Student: The target is 5-hydroxyisourate hydrolase from Actinomycetes: MPHLTTHVLDAGSGRPAAGVGVTLRTAAGEVLATGETDADGRTGLGPDVLPRGDLELRFDTGAYHRASGTPTFHPYVVVAFSVTGTGHLHVPLLLSPFAYSTYRGS

The starting binder is a nanobody, numbered sequentially along its chain: QVKLEESGGGSVQTGGSLRLTCAASGRTSSILFYGWFRQAPGKEREFVSGIYVANGVTGYADSVKGRFTISRDNAKNTVDLQMNSLKPEDTAIYYCAAVIPELRGGRSDLKMYWGQGTQVTVSS

Folding the sequences together gives this model.
Amino acid sequence: MPHLTTHVLDAGSGRPAAGVGVTLRTAAGEVLATGETDADGRTGLGPDVLPRGDLELRFDTGAYHRASGTPTFHPYVVVAFSVTGTGHLHVPLLLSPFAYSTYRGS
Amino acid sequence: QVKLEESGGGSVQTGGSLRLTCAASGRTSSILFYGWFRQAPGKEREFVSGIYVANGVTGYADSVKGRFTISRDNAKNTVDLQMNSLKPEDTAIYYCAAVIPELRGGRSDLKMYWGQGTQVTVSS
């Protein structure tokens, strides 16, 4: 199973955000994995064991909103996080056209 | 869990005002976002207004901007929608919604909870 998971909820529509492109990278820019959220707004990424250090998860939220004709302030979202152990990480995104939030999931 | 209860709906004439209140109970300290949505007869549910709990940032649908104001009272766990200059097009069932992180399959996913809705009718 992928070590990293995410869940994207579209607060503006009240529905999961399906079809959001997601890219996992190292801080140096090396792409570790790519994916796309499913019908429930979920995807899992990356190798079974993530490298230690700082990683970035990029959400292609601009393309998502553009597909529905929704103007947005956010052309994309990047969430940086630190990998310090070997446990599973969950990095969810609460998305709207005017703001977003994230938190360390379990 | 979170429970949401709307109040303040009713009938008014064009140009009138109403104030809707959403009272939240349960795991209210975990709520990240409150929203107001509406559904008119024969139409899909649409976003009206929302507020992010952490920083108080608000957003509005273009159709209500300047007429509706969302506000939150953290001590009471309530979110209000002040609706001014009401039009017949504002007639709908209004729903309160809240987003909370919740465990699902061992993961802390985002879950949206909905109220039962309150009717707003604006007559000409």

Where do they meet?

Tutor: On target strands carrying H7, L9, R42, H90 and L94, and loops carrying F98 and Y103. The binder uses all three CDR loops and some framework. Every structure and binding change here is a computed prediction, with nothing measured.

Student: Would the G59P mutant bind better or worse than the starting design?

Tutor: Worse, by prediction. This CDR2 glycine grazes target F98. Proline brushes target S96 instead, and binder F47 and Y52 lose their packing on F98. The start remains our working design.

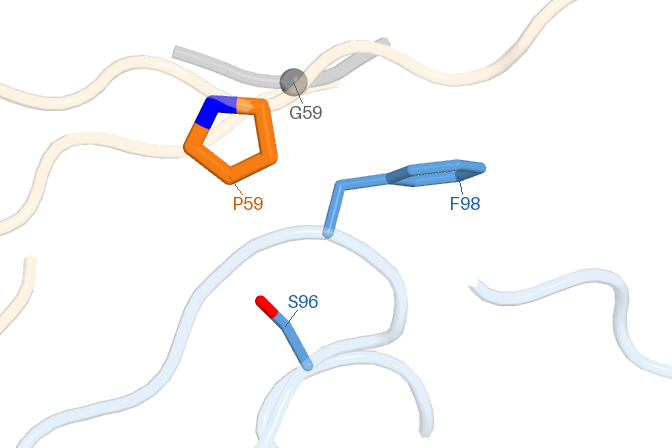
G59P near target S96 and F98, with the old side chain gray, the new orange and target residues blue. Each close-up shows one of several predicted models, with close polar atoms joined by dashes; the discussion ignores those that don't recur across predictions.

Student: True or false: L32A binds less tightly than the working design.

Tutor: True, much less tightly in the prediction. This CDR1 leucine rests against target Y103. Alanine probably cannot fill that space, though the mutant has no reliable pose to inspect.

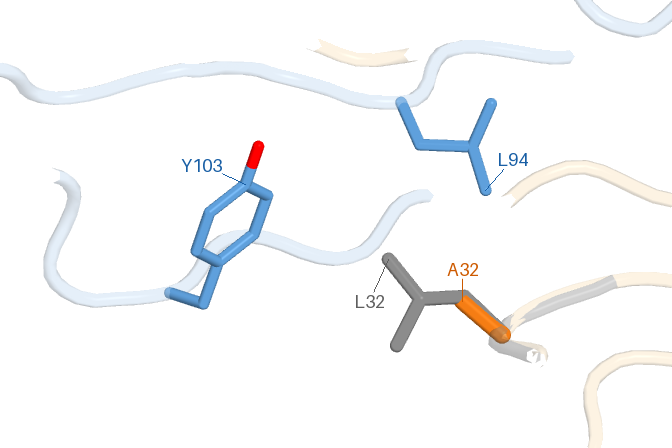
L32A beside target L94 and Y103.

Student: Is G59D likely to strengthen binding?

Tutor: No, it probably weakens it. Aspartate skims target S96, P97 and F98, while binder F47, Y52 and V57 all lose their hold on F98.

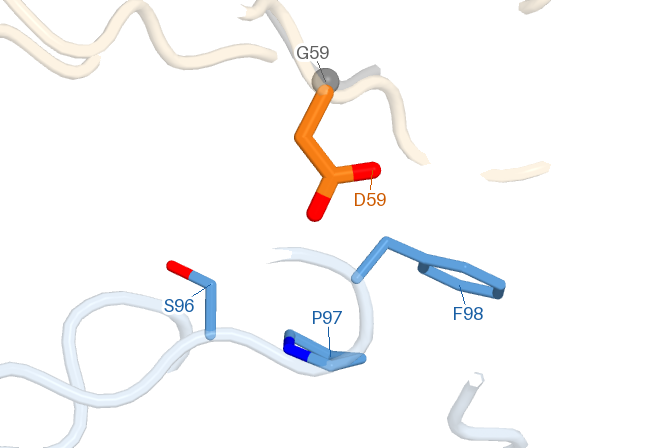
G59D with target S96, P97 and F98.

Student: What is the expected outcome of L110I?

Tutor: Likely greatly impaired. This CDR3 leucine lies among target L9, P92, L94 and Y103, its backbone hydrogen-bonded to target H7. Isoleucine is equally hydrophobic but branches nearer the backbone. With no dependable pose, a shape mismatch is only an inference.

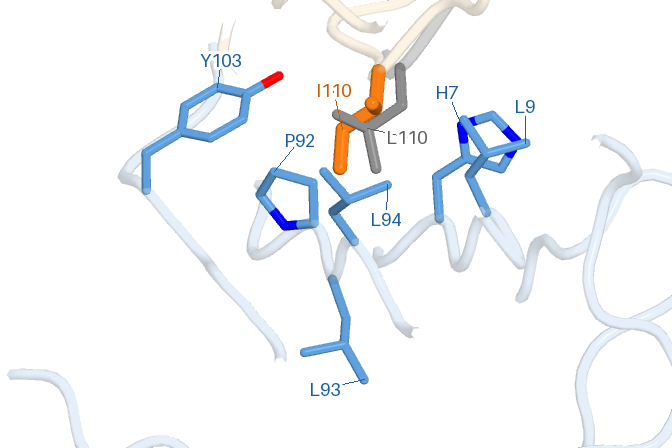
L110I among target H7, L9, P92, L94 and Y103.

Student: Would T58Q bind better or worse?

Tutor: Neither; it is predicted to be about the same. Both residues at this CDR2 position only graze target F98. Binder R107 gains a hydrogen bond to target H88 without evident benefit, so T58 stays.

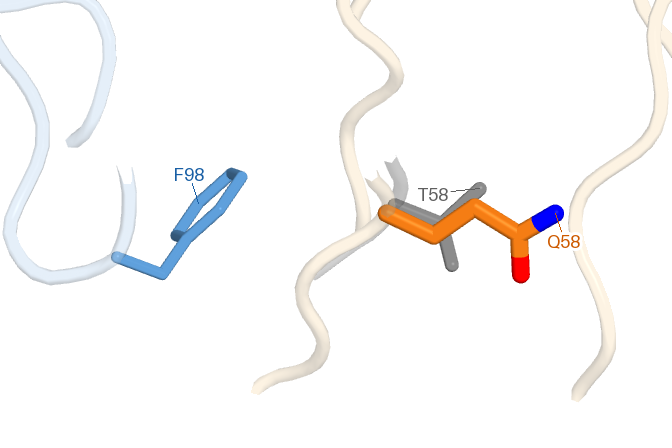
T58Q near target F98.

Student: True or false: S108F binds less tightly.

Tutor: False; it is predicted to bind far more tightly and becomes the working design. This CDR3 position keeps its backbone hydrogen bond to target Y103 and its packing on target G105, and trades a bond to target S106 for a backbone pairing with G105. Binder D109 adds a backbone bond to Y103. Phenylalanine may settle the loop against this stretch.

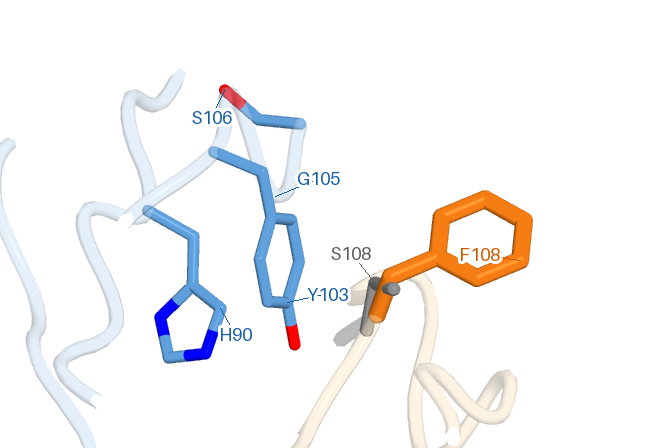
S108F with target Y103, G105 and S106.

Student: Is V57A likely to strengthen binding?

Tutor: Yes, likely, and it joins the working design. In CDR2, valine presses on target F98, whereas alanine just brushes F98 and A99. Binder Y52 regains a contact with target S101 that it lost with S108F, so trimming may let CDR2 sit more comfortably.

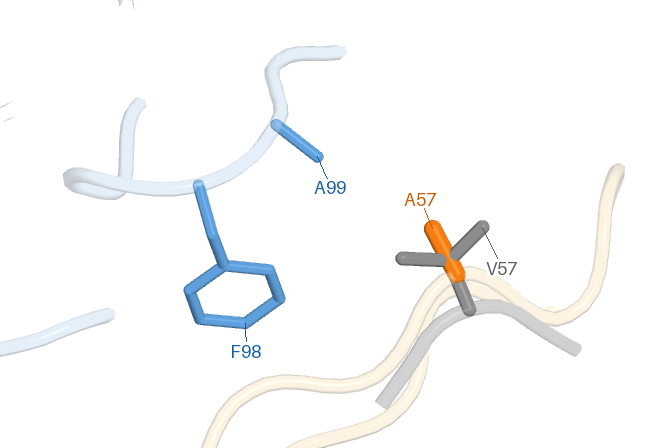
V57A beside target F98 and A99.

Student: What should we expect from G59A?

Tutor: Likely much weaker binding. Alanine finds no stable target contact, and binder F47 and Y52 again come off target F98. Proline, aspartate and alanine share that effect, suggesting a need for glycine's smallness or backbone freedom.

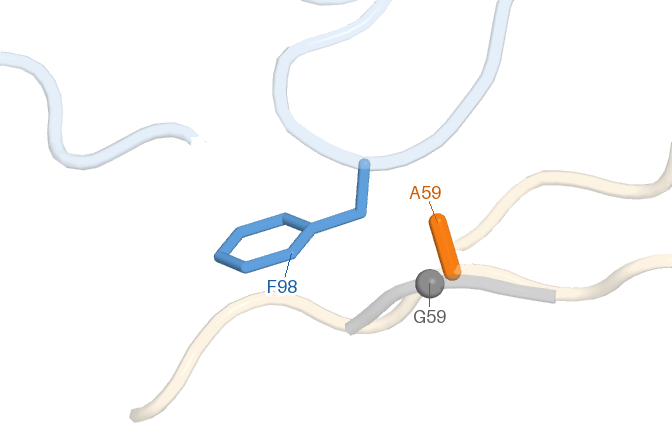
G59A near target F98.

Student: Would Y52L bind better or worse?

Tutor: Worse, the prediction says. This CDR2 tyrosine spans target L94, S96 and F98 through S101, hydrogen-bonding to S96 and the A99 backbone. Leucine reaches only F98 and A99, and binder F37 leaves target S13 and G14. Leucine seems too small for so broad a patch.

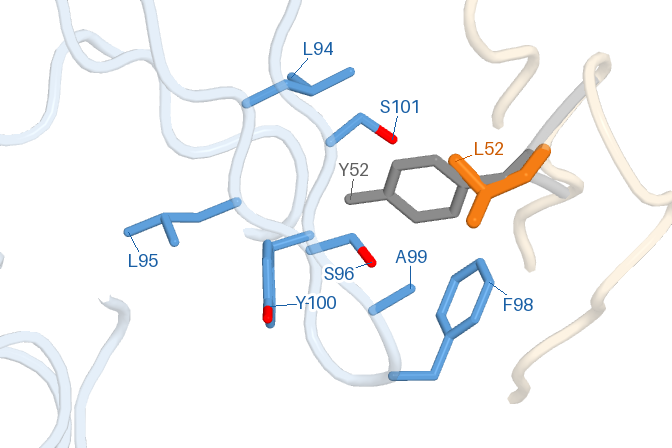
Y52L against target L94, S96 and F98 through S101.

Student: True or false: D109E binds less tightly.

Tutor: True, as modelled. Glutamate keeps this CDR3 residue's salt bridge with target R42, but loses packing on target H7 and hydrogen bonds to target H90 and Y103. The charge is unchanged, so the extra length probably spoils the fit.

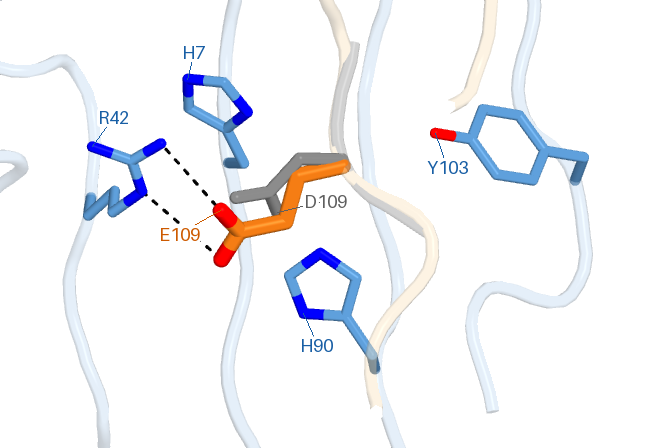
D109E with target H7, R42, H90 and Y103.

Student: Is R107Y likely to strengthen binding?

Tutor: No, it is probably neutral, and R107 stays. In CDR3, tyrosine gives up arginine's hydrogen bonds to target T5 and H88 but still lies against H88 and H90. Binder D109 gains a bond to target H7, which may compensate.

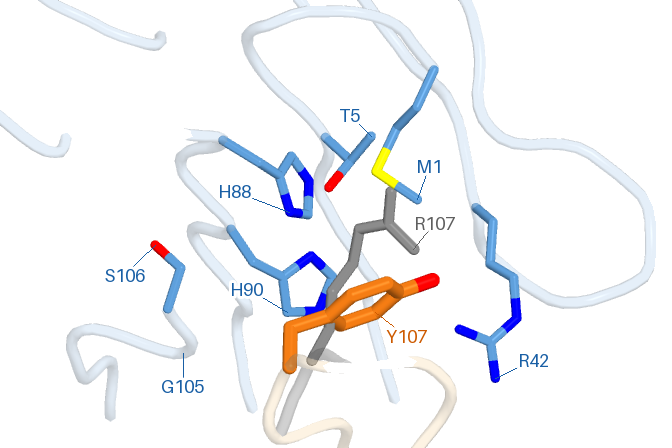
R107Y near target T5, H88 and H90.

Student: What is the expected result of F108I?

Tutor: Likely severely impaired. Isoleucine keeps the backbone bonds to target Y103 and G105, and even packs on Y103. However, binder L110 loses its bond to target H7 and its contact with target P92. Branching near the backbone may distort the loop.

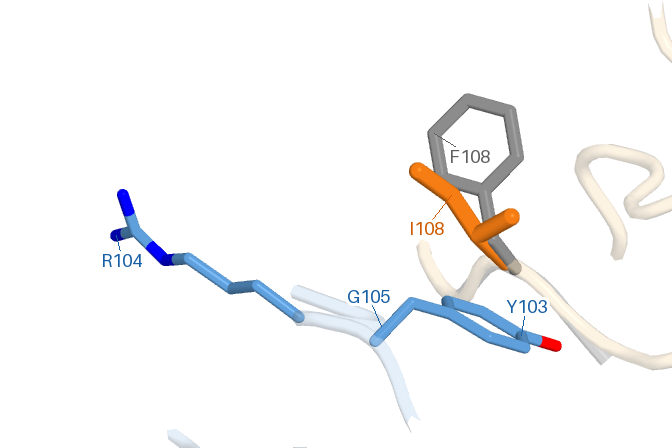
F108I beside target Y103 and G105.

Student: Would P101L bind better or worse?

Tutor: Predicted worse. Leucine touches target Y103 as this CDR3 proline does, and binder D109 gains contacts, but binder Y52 slips off target S96 and S101. The replacement may shift the binder's seating.

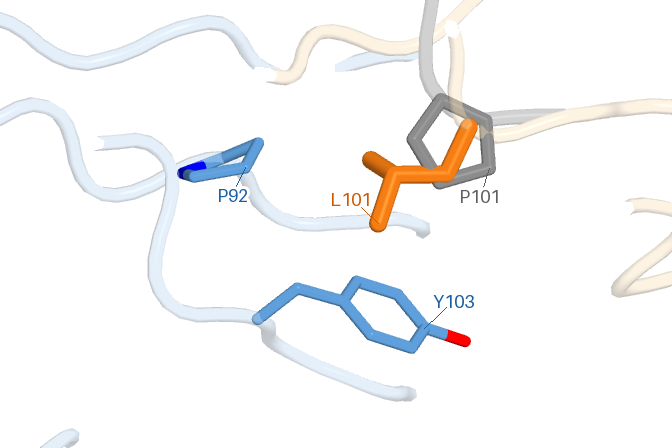
P101L with target P92 and Y103.

Student: True or false: G50L binds less tightly.

Tutor: True, and the predicted loss is large. This CDR2 glycine sits at the edge of target F98. Leucine may crowd the binder's nearby aromatic residues, but there is no trustworthy pose to confirm it.

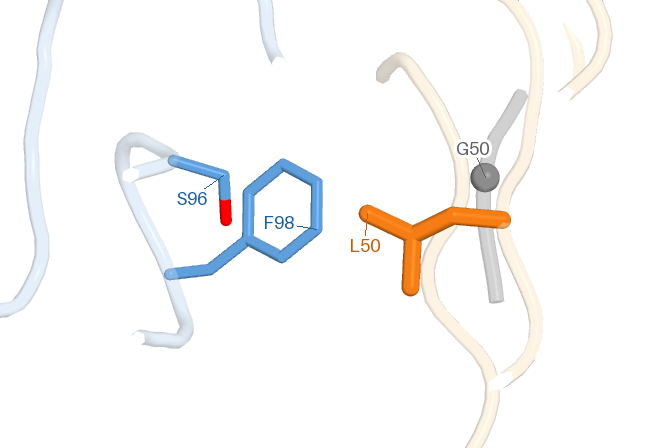
G50L near target S96 and F98.

Student: Is P101A likely to strengthen binding?

Tutor: No, it probably weakens it. Alanine still meets target Y103, but binder R107 loses its bond to target H88 and binder L110 leaves target L93. Since larger and smaller replacements both fare worse, proline's rigidity may be what shapes CDR3.

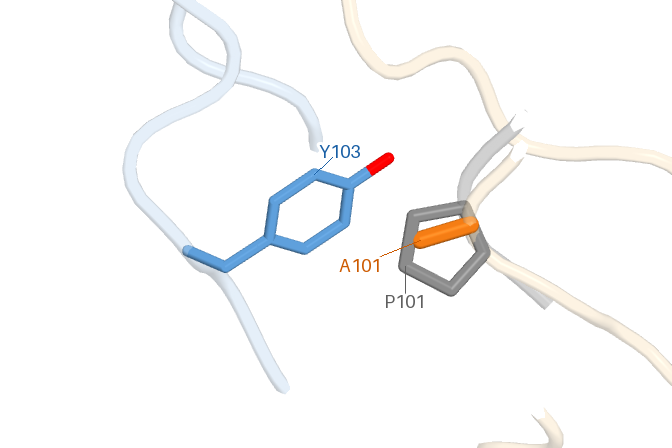
P101A beside target Y103.

Student: What do you expect of T58W?

Tutor: Likely comparable binding, so threonine stays. Even tryptophan only skims target F98, and a new bond from binder Y52 to the target L94 backbone brings no clear gain. Position 58 appears peripheral.

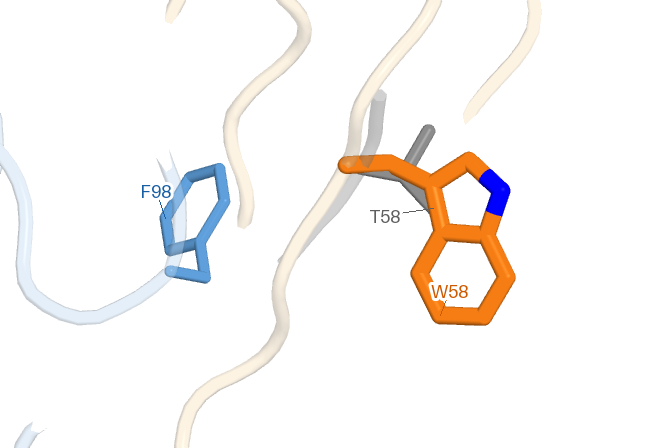
T58W near target F98.

Student: Would L110V bind better or worse?

Tutor: Far worse, by prediction. Valine stays close to target H7, L9 and Y103 but no longer reaches target P92, L93 or L94. Together with isoleucine's result, this suggests that both leucine's reach and its branching pattern matter.

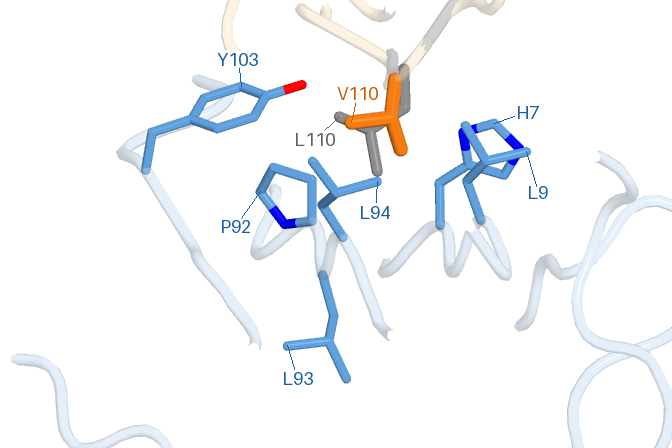
L110V among target H7, L9, P92 through L94, and Y103.

Student: True or false: Y52F binds less tightly.

Tutor: False; it is predicted to bind more tightly, and we keep it. Phenylalanine covers the same target residues without the hydrogen bonds to S96 and A99, and binder L32 now also reaches target L94. The ring seems to be what counts, and the hydroxyl's bonds may not repay the cost of shedding water.

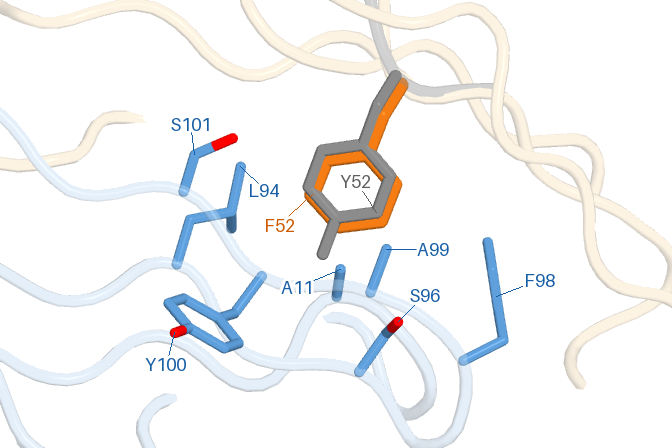
Y52F against target L94, S96 and F98 through S101.

Student: Which design is best overall?

Tutor: The one combining S108F, V57A and Y52F, which has a confidently modelled interface and is predicted to bind far better than the start: QVKLEESGGGSVQTGGSLRLTCAASGRTSSILFYGWFRQAPGKEREFVSGIFVANGATGYADSVKGRFTISRDNAKNTVDLQMNSLKPEDTAIYYCAAVIPELRGGRFDLKMYWGQGTQVTVSS

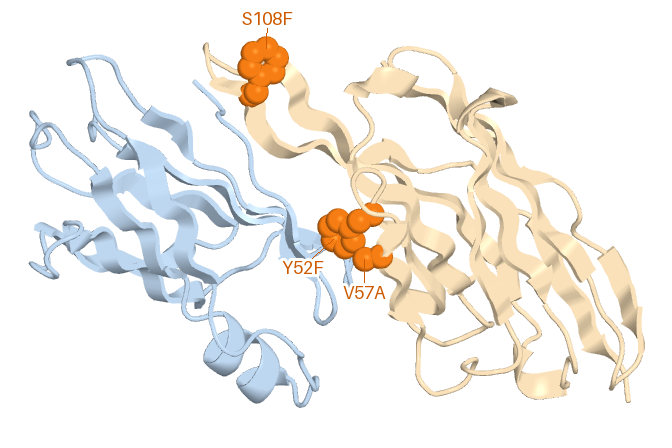
The final complex, with the target pale blue, the binder pale orange and side chains that differ from the start as orange spheres.

Student: So what does this target want from a binder?

Tutor: The predictions favor closely fitted hydrophobic side chains: leucine at binder 110 against target L9, P92 through L94, and Y103; leucine at binder 32 against target L94 and Y103; and phenylalanine at binder 52 across the target's L94 to S101 stretch. In CDR3 they also favor phenylalanine at 108 beside target G105, proline at 101, and a short acid at 109 between target H7, R42 and H90.

Near target F98 they favor small binder residues: glycine at 50 and 59, alanine at 57. Binder 58 and 107 tolerate the replacements tried. They weigh against branching near the backbone at binder 108 or 110, shrinking 32, losing the ring at 52, lengthening 109, and replacing the proline or either glycine.